Q: The target is a TfoX N-terminal domain-containing protein: MSYNQRLADRVRELLEDRDDVTEKAMFSGICFMVDEKMCICVTSTGLLCRVGASKAEEKLENTNCRQMINNGRTMKDFVYVDDTDVEKQQELRYWLSLCLEFNPLAKSSKKKK

The starting binder is a nanobody, numbered sequentially like the target: QLQLQESGPGLVKPSETLSLTCTVSGGSVRSKIYYWGWIRQPPGKGLEWIGHIDSSGSTDYNPSLENRVTISVDTSKNQFSLKLSSVTAADTAVYYCARLLLNFKGIPEVMVRGQGTLVTVSS

Co-folded model of the target and the binder:
Amino acid sequence: MSYNQRLADRVRELLEDRDDVTEKAMFSGICFMVDEKMCICVTSTGLLCRVGASKAEEKLENTNCRQMINNGRTMKDFVYVDDTDVEKQQELRYWLSLCLEFNPLAKSSKKKK
Amino acid sequence: QLQLQESGPGLVKPSETLSLTCTVSGGSVRSKIYYWGWIRQPPGKGLEWIGHIDSSGSTDYNPSLENRVTISVDTSKNQFSLKLSSVTAADTAVYYCARLLLNFKGIPEVMVRGQGTLVTVSS
Repeated sequence: MSYNQRLADRVRELLEDRDDVTEKAMFSGICFMVDEKMCICVTSTGLLCRVGASKAEEKLENTNCRQMINNGRTMKDFVYVDDTDVEKQQELRYWLSLCLEFNPLAKSSKKKK
Repeated sequence: QLQLQESGPGLVKPSETLSLTCTVSGGSVRSKIYYWGWIRQPPGKGLEWIGHIDSSGSTDYNPSLENRVTISVDTSKNQFSLKLSSVTAADTAVYYCARLLLNFKGIPEVMVRGQGTLVTVSS
């Protein structure tokens, strides 16, 4: 149990009207895959949001979120958001909508060829 | 792909009720993420938010209009609607239905908008 289960339930409920969502254990948490592409992950402390580089850069300047850095590389499409910054459902809805807006442009990392 | 299409009469007499329907395709009014709402643009003026409804039926209206506006949702037809009562010439505008979000300050932002329909209030 390495992820915030209540936050995951909130995300799951918000996506329940879709038929293209699956869940996979990834990033030390649970990731919601939309159209077979990673969209948003729930960790023990919050969210990993895939919003695309332009939106990520914008939100890093004007909201309380942090860059994802992996082995010294900035993962430009991604930001971390603490669970305390999405306590209101409106806040979670907004972050999830940014992820869903980007998702059609996202690349699949698991399925190549 | 999400599409929003307004329908309803383009001419309404003063004191009567303006009634519009928005038909949603490529998405669902049952979504718990989005709000479904109406905005308008009077001739020569900026956009004015009228109000919105969420999947639970909870509504929020522009205070300047709240006594005259009703927004409702029909999940069986995947539609939502606007009724604006006691109209005057000041209500002449292009009316748009929209899929909305509230930003972190609680302010509505338009995510997707229909093409709009002109409603003229005239004798």

A: All structures and binding effects here are computed, not measured in a laboratory.

Q: Does p.Ile33Gln in the binder weaken binding?

A: Yes, predicted binding falls sharply. Ile33, in CDR1, rests against the target's helical residues Leu14 and Leu96, while the glutamine design has no reliable pose. A polar amide probably suits that greasy patch poorly.

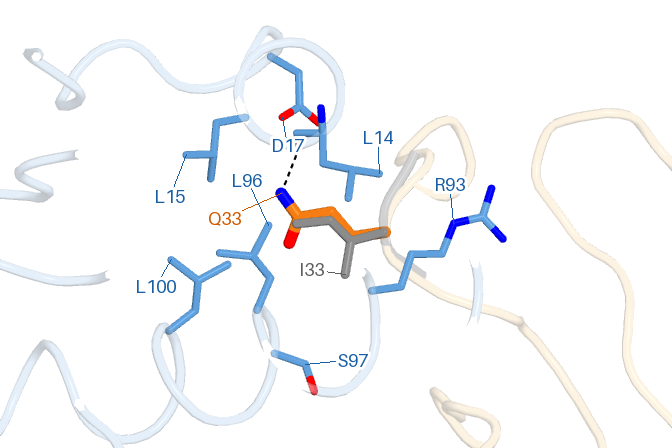
The site of p.Ile33Gln, with the old side chain gray, the new one orange, and target residues including Leu14 and Leu96 blue. Throughout, dashed lines are the polar contacts of just the one model drawn; the text goes by what most predictions agree on, which may be fewer bonds.

Q: I'm tempted to drop p.Phe104Tyr from the panel. Would that mean missing a better binder?

A: No, drop it; computed binding is far weaker. Phe104, in CDR3, nestles among target Thr63, Glu91, Tyr94 and Trp95. Tyrosine adds only a hydroxyl, which may lack room or a partner there, but this design cannot be placed with confidence.

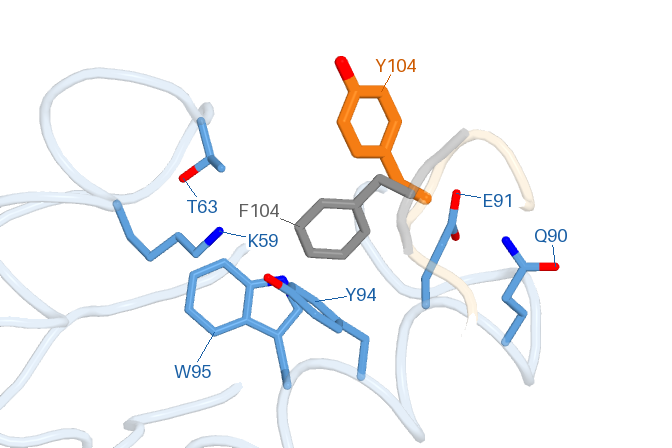
The site of p.Phe104Tyr, with target Thr63, Glu91, Tyr94 and Trp95.

Q: Does binding survive p.Lys32Tyr intact?

A: No, it is predicted to weaken. Lys32 in CDR1 forms salt bridges with target Glu13 and Glu16, touches Leu14, and hydrogen-bonds through its backbone to Arg93. The new pose is uncertain, but losing a positive charge beside two glutamates is a plausible cost.

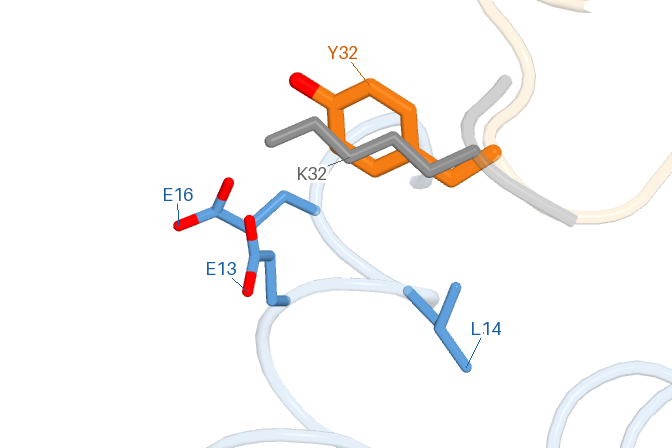
The site of p.Lys32Tyr, with target Glu13, Leu14 and Glu16.

Q: Does p.Glu109Asp weaken binding?

A: Yes, it is expected to. Glu109 in CDR3 hydrogen-bonds to target Tyr94. Aspartate keeps the charge but is one carbon shorter and may not reach, though there is no dependable pose to confirm that.

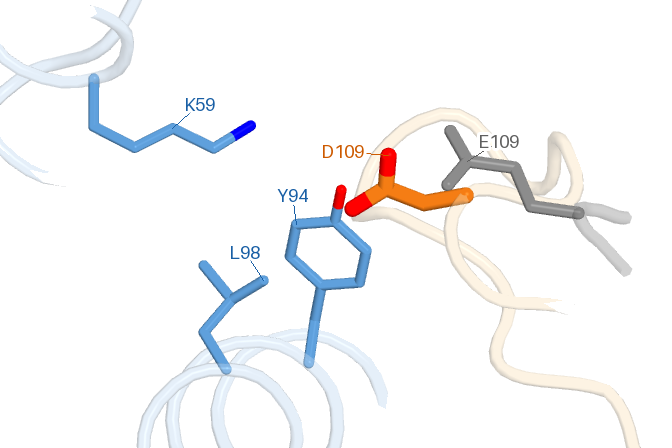
The p.Glu109Asp variant laid onto the earlier design's pose, with target Lys59, Tyr94 and Leu98.

Q: Would dropping p.Asn103Tyr mean missing a better binder?

A: No, modelled binding declines. Asn103 in CDR3 makes a backbone hydrogen bond to target Gln90, and the tyrosine design finds no convincing placement. Tyrosine has the same backbone atoms, so that contact alone doesn't explain the decline.

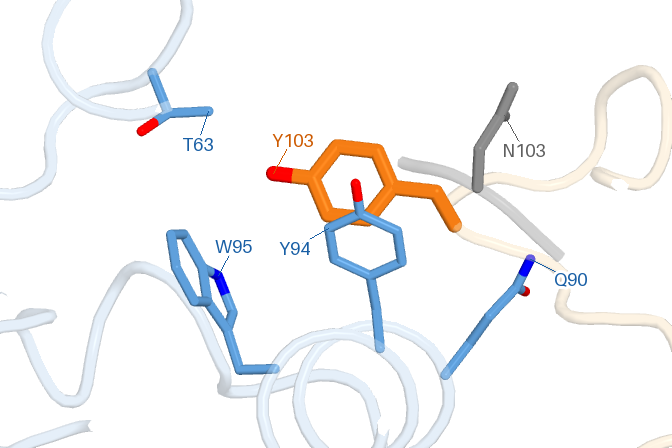
The site of p.Asn103Tyr, with target Thr63, Gln90, Tyr94 and Trp95.

Q: Does binding survive p.Asn103His intact?

A: No, it weakens in the prediction. Histidine keeps the bond to target Gln90 and touches Tyr94, and contacts appear elsewhere with target Ser97 and Glu101. However, binder Phe104 loses touch with target Thr63 and Trp95. A ring at position 103 may unsettle its neighbour, which would fit tyrosine too.

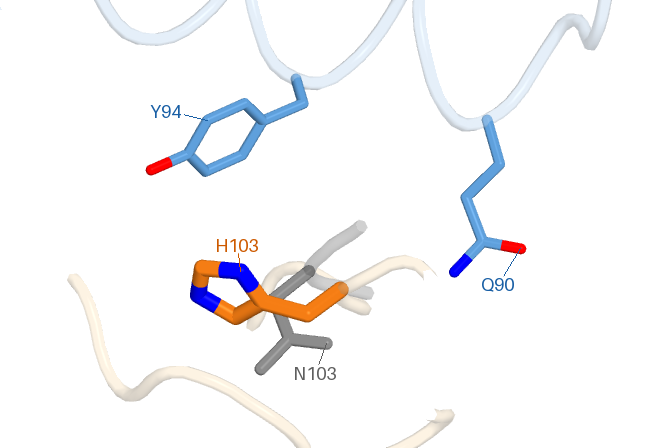
The site of p.Asn103His, with target Gln90 and Tyr94.

Q: Does p.Ile33Val weaken binding?

A: No, it strengthens predicted binding and is carried forward as the best design so far. Valine keeps the contacts with target Leu14 and Leu96, adding Ser97, Leu100 and a backbone hydrogen bond to Arg93. Binder Tyr34 also engages target Arg93 and Glu101, although binder Lys32 loses its bridge to Glu13 and binder Leu102 leaves Gln90. A smaller, still hydrophobic side chain seems to let CDR1 settle closer.

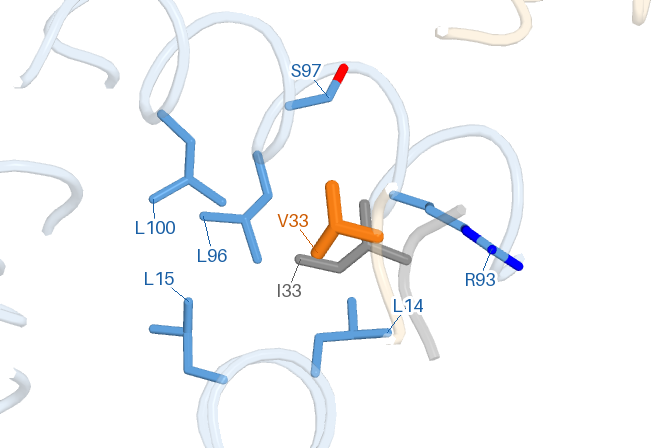
The site of p.Ile33Val, with target Leu14, Arg93, Leu96, Ser97 and Leu100.

Q: If I leave out p.Leu101Phe, do I miss a better binder?

A: No, computed binding falls far below the best design so far. Leu101 in CDR3 lies against target Tyr94, Ser97 and Glu101; phenylalanine trades Glu101 for Leu98. Despite some new packing elsewhere, binder Glu109 and Tyr34 lose their hydrogen bonds to target Tyr94 and Arg93, respectively. The ring is probably too bulky against this helix.

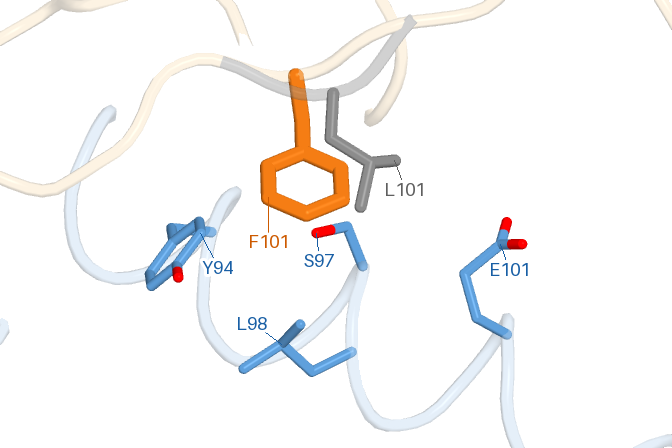
The site of p.Leu101Phe, with target Tyr94, Ser97, Leu98 and Glu101.

Q: Does binding survive p.Tyr34Lys intact?

A: No, a large loss is predicted, with no trustworthy pose. Tyr34 in CDR1 leans on target Glu101 and hydrogen-bonds to it, while its backbone bonds to Arg93. Lysine could in principle pair with glutamate, but charge apparently cannot replace the ring and hydroxyl.

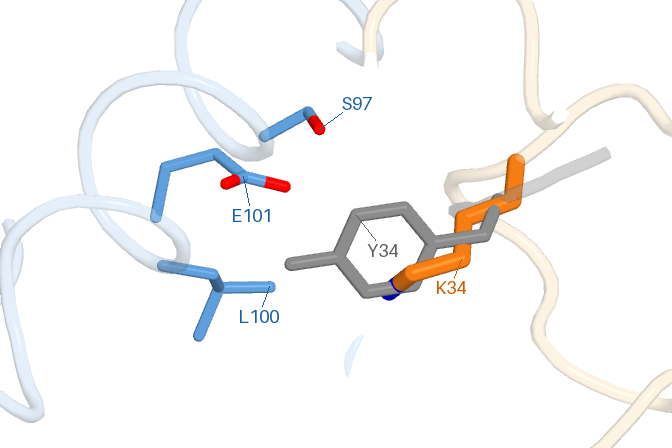
The site of p.Tyr34Lys, with target Ser97, Leu100 and Glu101.

Q: Does p.Asp54Lys weaken binding?

A: Yes, modelled binding drops steeply. Asp54 in CDR2 forms a salt bridge with target Arg93. Reversing the charge likely turns attraction into repulsion, although the lysine design's placement is unresolved.

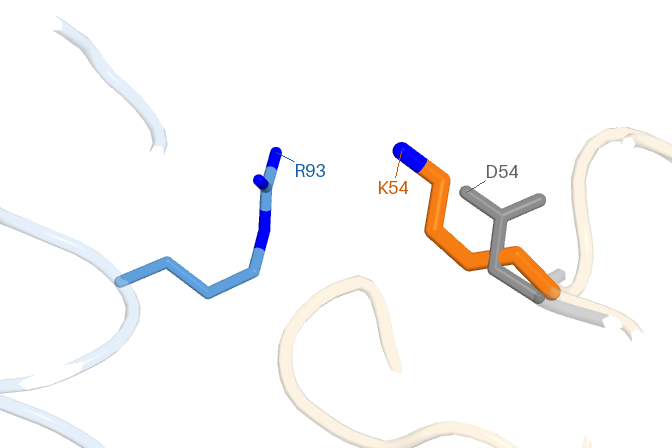
The site of p.Asp54Lys, with target Arg93.

Q: I'm tempted to skip p.Phe104Val. Would I miss a better binder?

A: No, expected binding declines. Where the binder's phenylalanine touches target Thr63, Glu91, Tyr94 and Trp95, valine reaches only Glu91. Together with the tyrosine result, this suggests a site that needs a large ring without a polar tip.

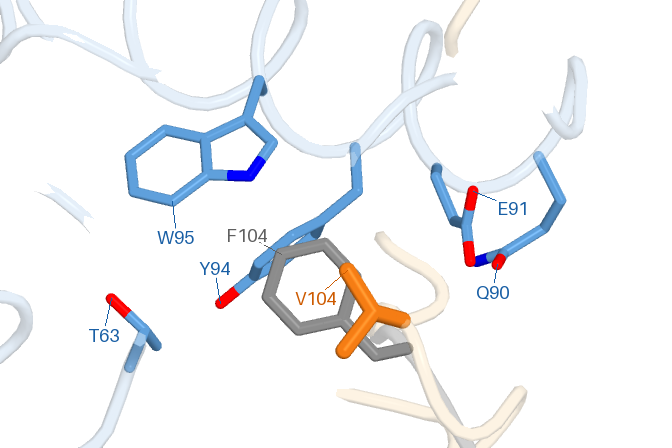
The site of p.Phe104Val, with target Thr63, Glu91, Tyr94 and Trp95.

Q: Does binding come through p.Ser31Thr intact?

A: No, it is computed to weaken. Either residue at this CDR1 position only grazes Asp17 in a target loop, so the local contact explains little. The cost may be indirect: binder Tyr35 and Glu109 lose hydrogen bonds to target Gln90 and Tyr94, respectively, though binder Leu102 regains contact with Gln90.

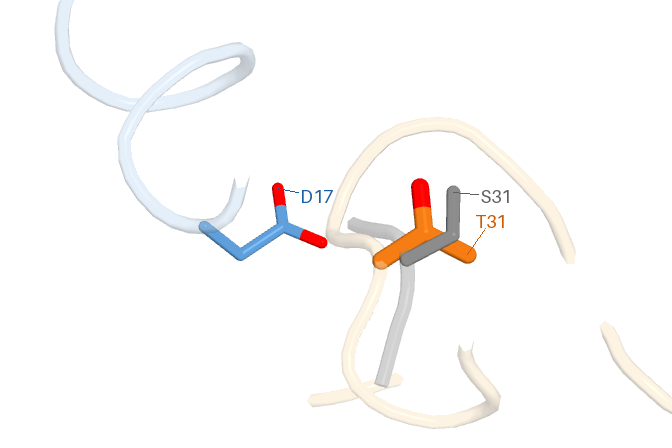
The site of p.Ser31Thr, with target Asp17.

Q: Does p.Leu101Val weaken binding?

A: No, predicted binding improves, making p.Ile33Val + p.Leu101Val the best design so far. Valine stays against target Tyr94 and Ser97 but gives up Glu101, and binder Tyr34 loses its backbone bond to target Arg93. Those losses don't explain a gain, but the order of valine, leucine, then phenylalanine suggests that space here is tight.

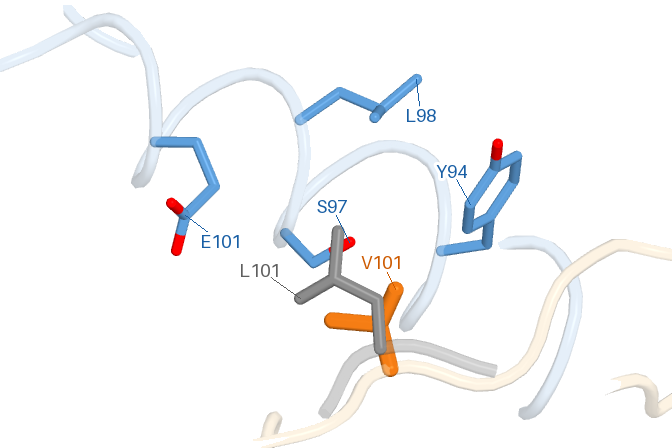
The site of p.Leu101Val, with target Tyr94, Ser97, Leu98 and Glu101.

Q: Would dropping p.Met111Arg mean missing a better binder?

A: Yes, keep it; it is predicted to bind better and joins both valines in the best design so far. Met111 in CDR3 simply rests on target Glu101. Arginine keeps that contact, adding a salt bridge to it and a hydrogen bond to Ser97. Binder Tyr34 replaces binder Val101 against target Ser97, and binder Asn103 leaves target Tyr94. The new polar bonds probably supply the gain.

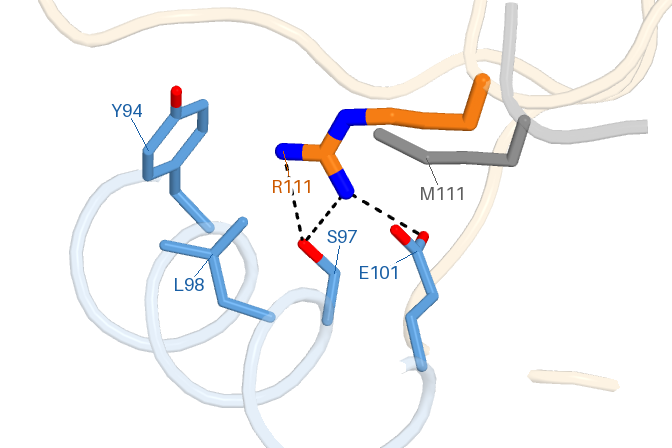
The site of p.Met111Arg, with target Tyr94, Ser97, Leu98 and Glu101.

Q: Does binding survive p.Arg99His intact?

A: No, modelled binding weakens. Arg99 in CDR3 also forms a salt bridge with target Glu101, whereas histidine makes no lasting target contact, presumably because it is shorter and mostly neutral. Binder Val33 gains contact with target Leu14, apparently too little to compensate.

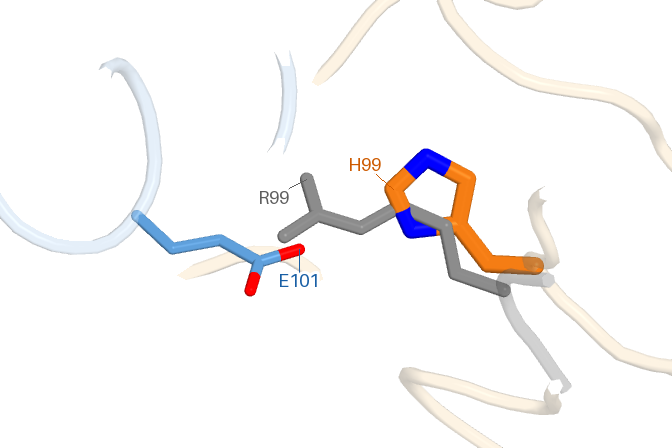
The site of p.Arg99His, with target Glu101.

Q: Does p.Tyr35Arg weaken binding?

A: No, predicted binding looks about the same, and the mutation is not carried forward. Tyr35 in CDR1 lies against target Arg93 and hydrogen-bonds to it. Arginine holds no stable contact, while binder Asn103 regains target Tyr94. Either the tyrosine's contacts add little or that gain offsets their loss.

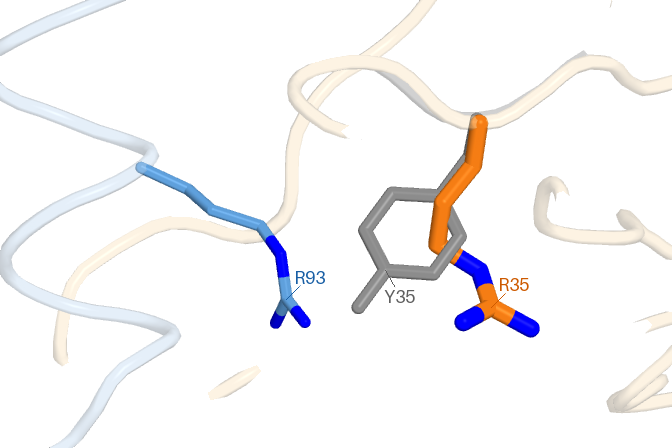
The site of p.Tyr35Arg, with target Arg93.

Q: If I drop p.Arg111Leu, do I miss a better binder?

A: No, computed binding is far weaker. Leucine still touches target Glu101 but loses the salt bridge and the hydrogen bond to Ser97. Binder Tyr34 also stops packing against Glu101, while binder Val101 and Asn103 regain target Ser97 and Tyr94. As with methionine, hydrophobic contact seems a poor substitute for arginine's polar bonds.

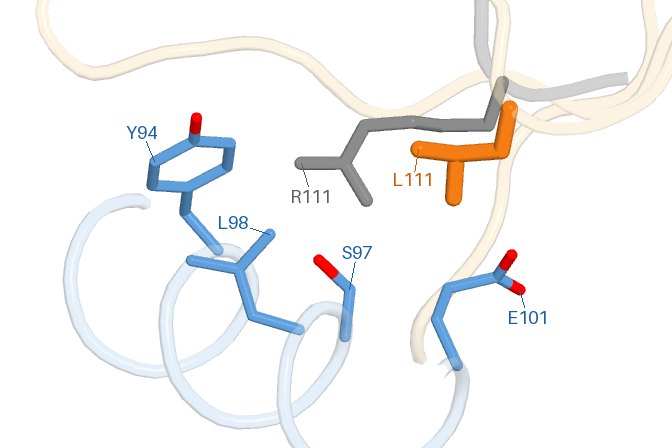
The site of p.Arg111Leu, with target Tyr94, Ser97, Leu98 and Glu101.

Q: Which design ranks highest overall?

A: The one with p.Ile33Val + p.Leu101Val + p.Met111Arg, which has a confidently modelled interface and is predicted to bind far better than the start: QLQLQESGPGLVKPSETLSLTCTVSGGSVRSKVYYWGWIRQPPGKGLEWIGHIDSSGSTDYNPSLENRVTISVDTSKNQFSLKLSSVTAADTAVYYCARLVLNFKGIPEVRVRGQGTLVTVSS

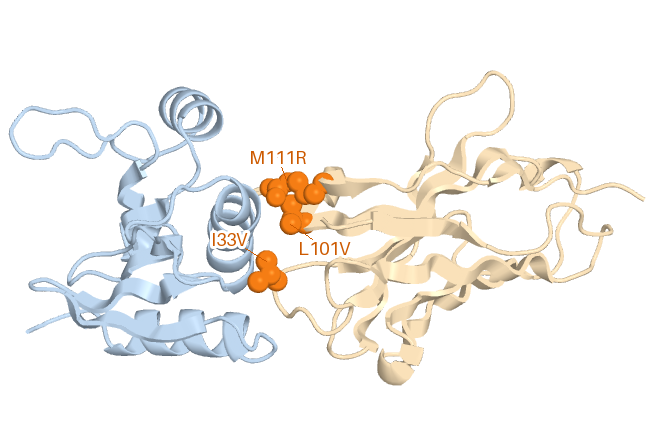
The whole final complex, with the target pale blue, the binder pale orange, and side chains that differ from the start as orange spheres.

Q: What does this target want from a binder?

A: The predictions favor a close fit of CDR1 and CDR3 along the target's helical stretch from Gln90 to Glu101. On the binder, that means small hydrophobic valines at 33 and 101, phenylalanine at 104 and tyrosine at 34. They also favor matched charges: binder Arg99 and Arg111 at target Glu101, binder Asp54 at target Arg93, and binder Lys32 at target Glu16. Binder Ser31, Asn103 and Glu109 outrank the replacements tried, while position 35 tolerates arginine.

The predictions argue against a polar amide at 33, rings at 101 or 103, shrinking Phe104 or giving it a hydroxyl, lysine at 34, and removing or reversing those paired charges.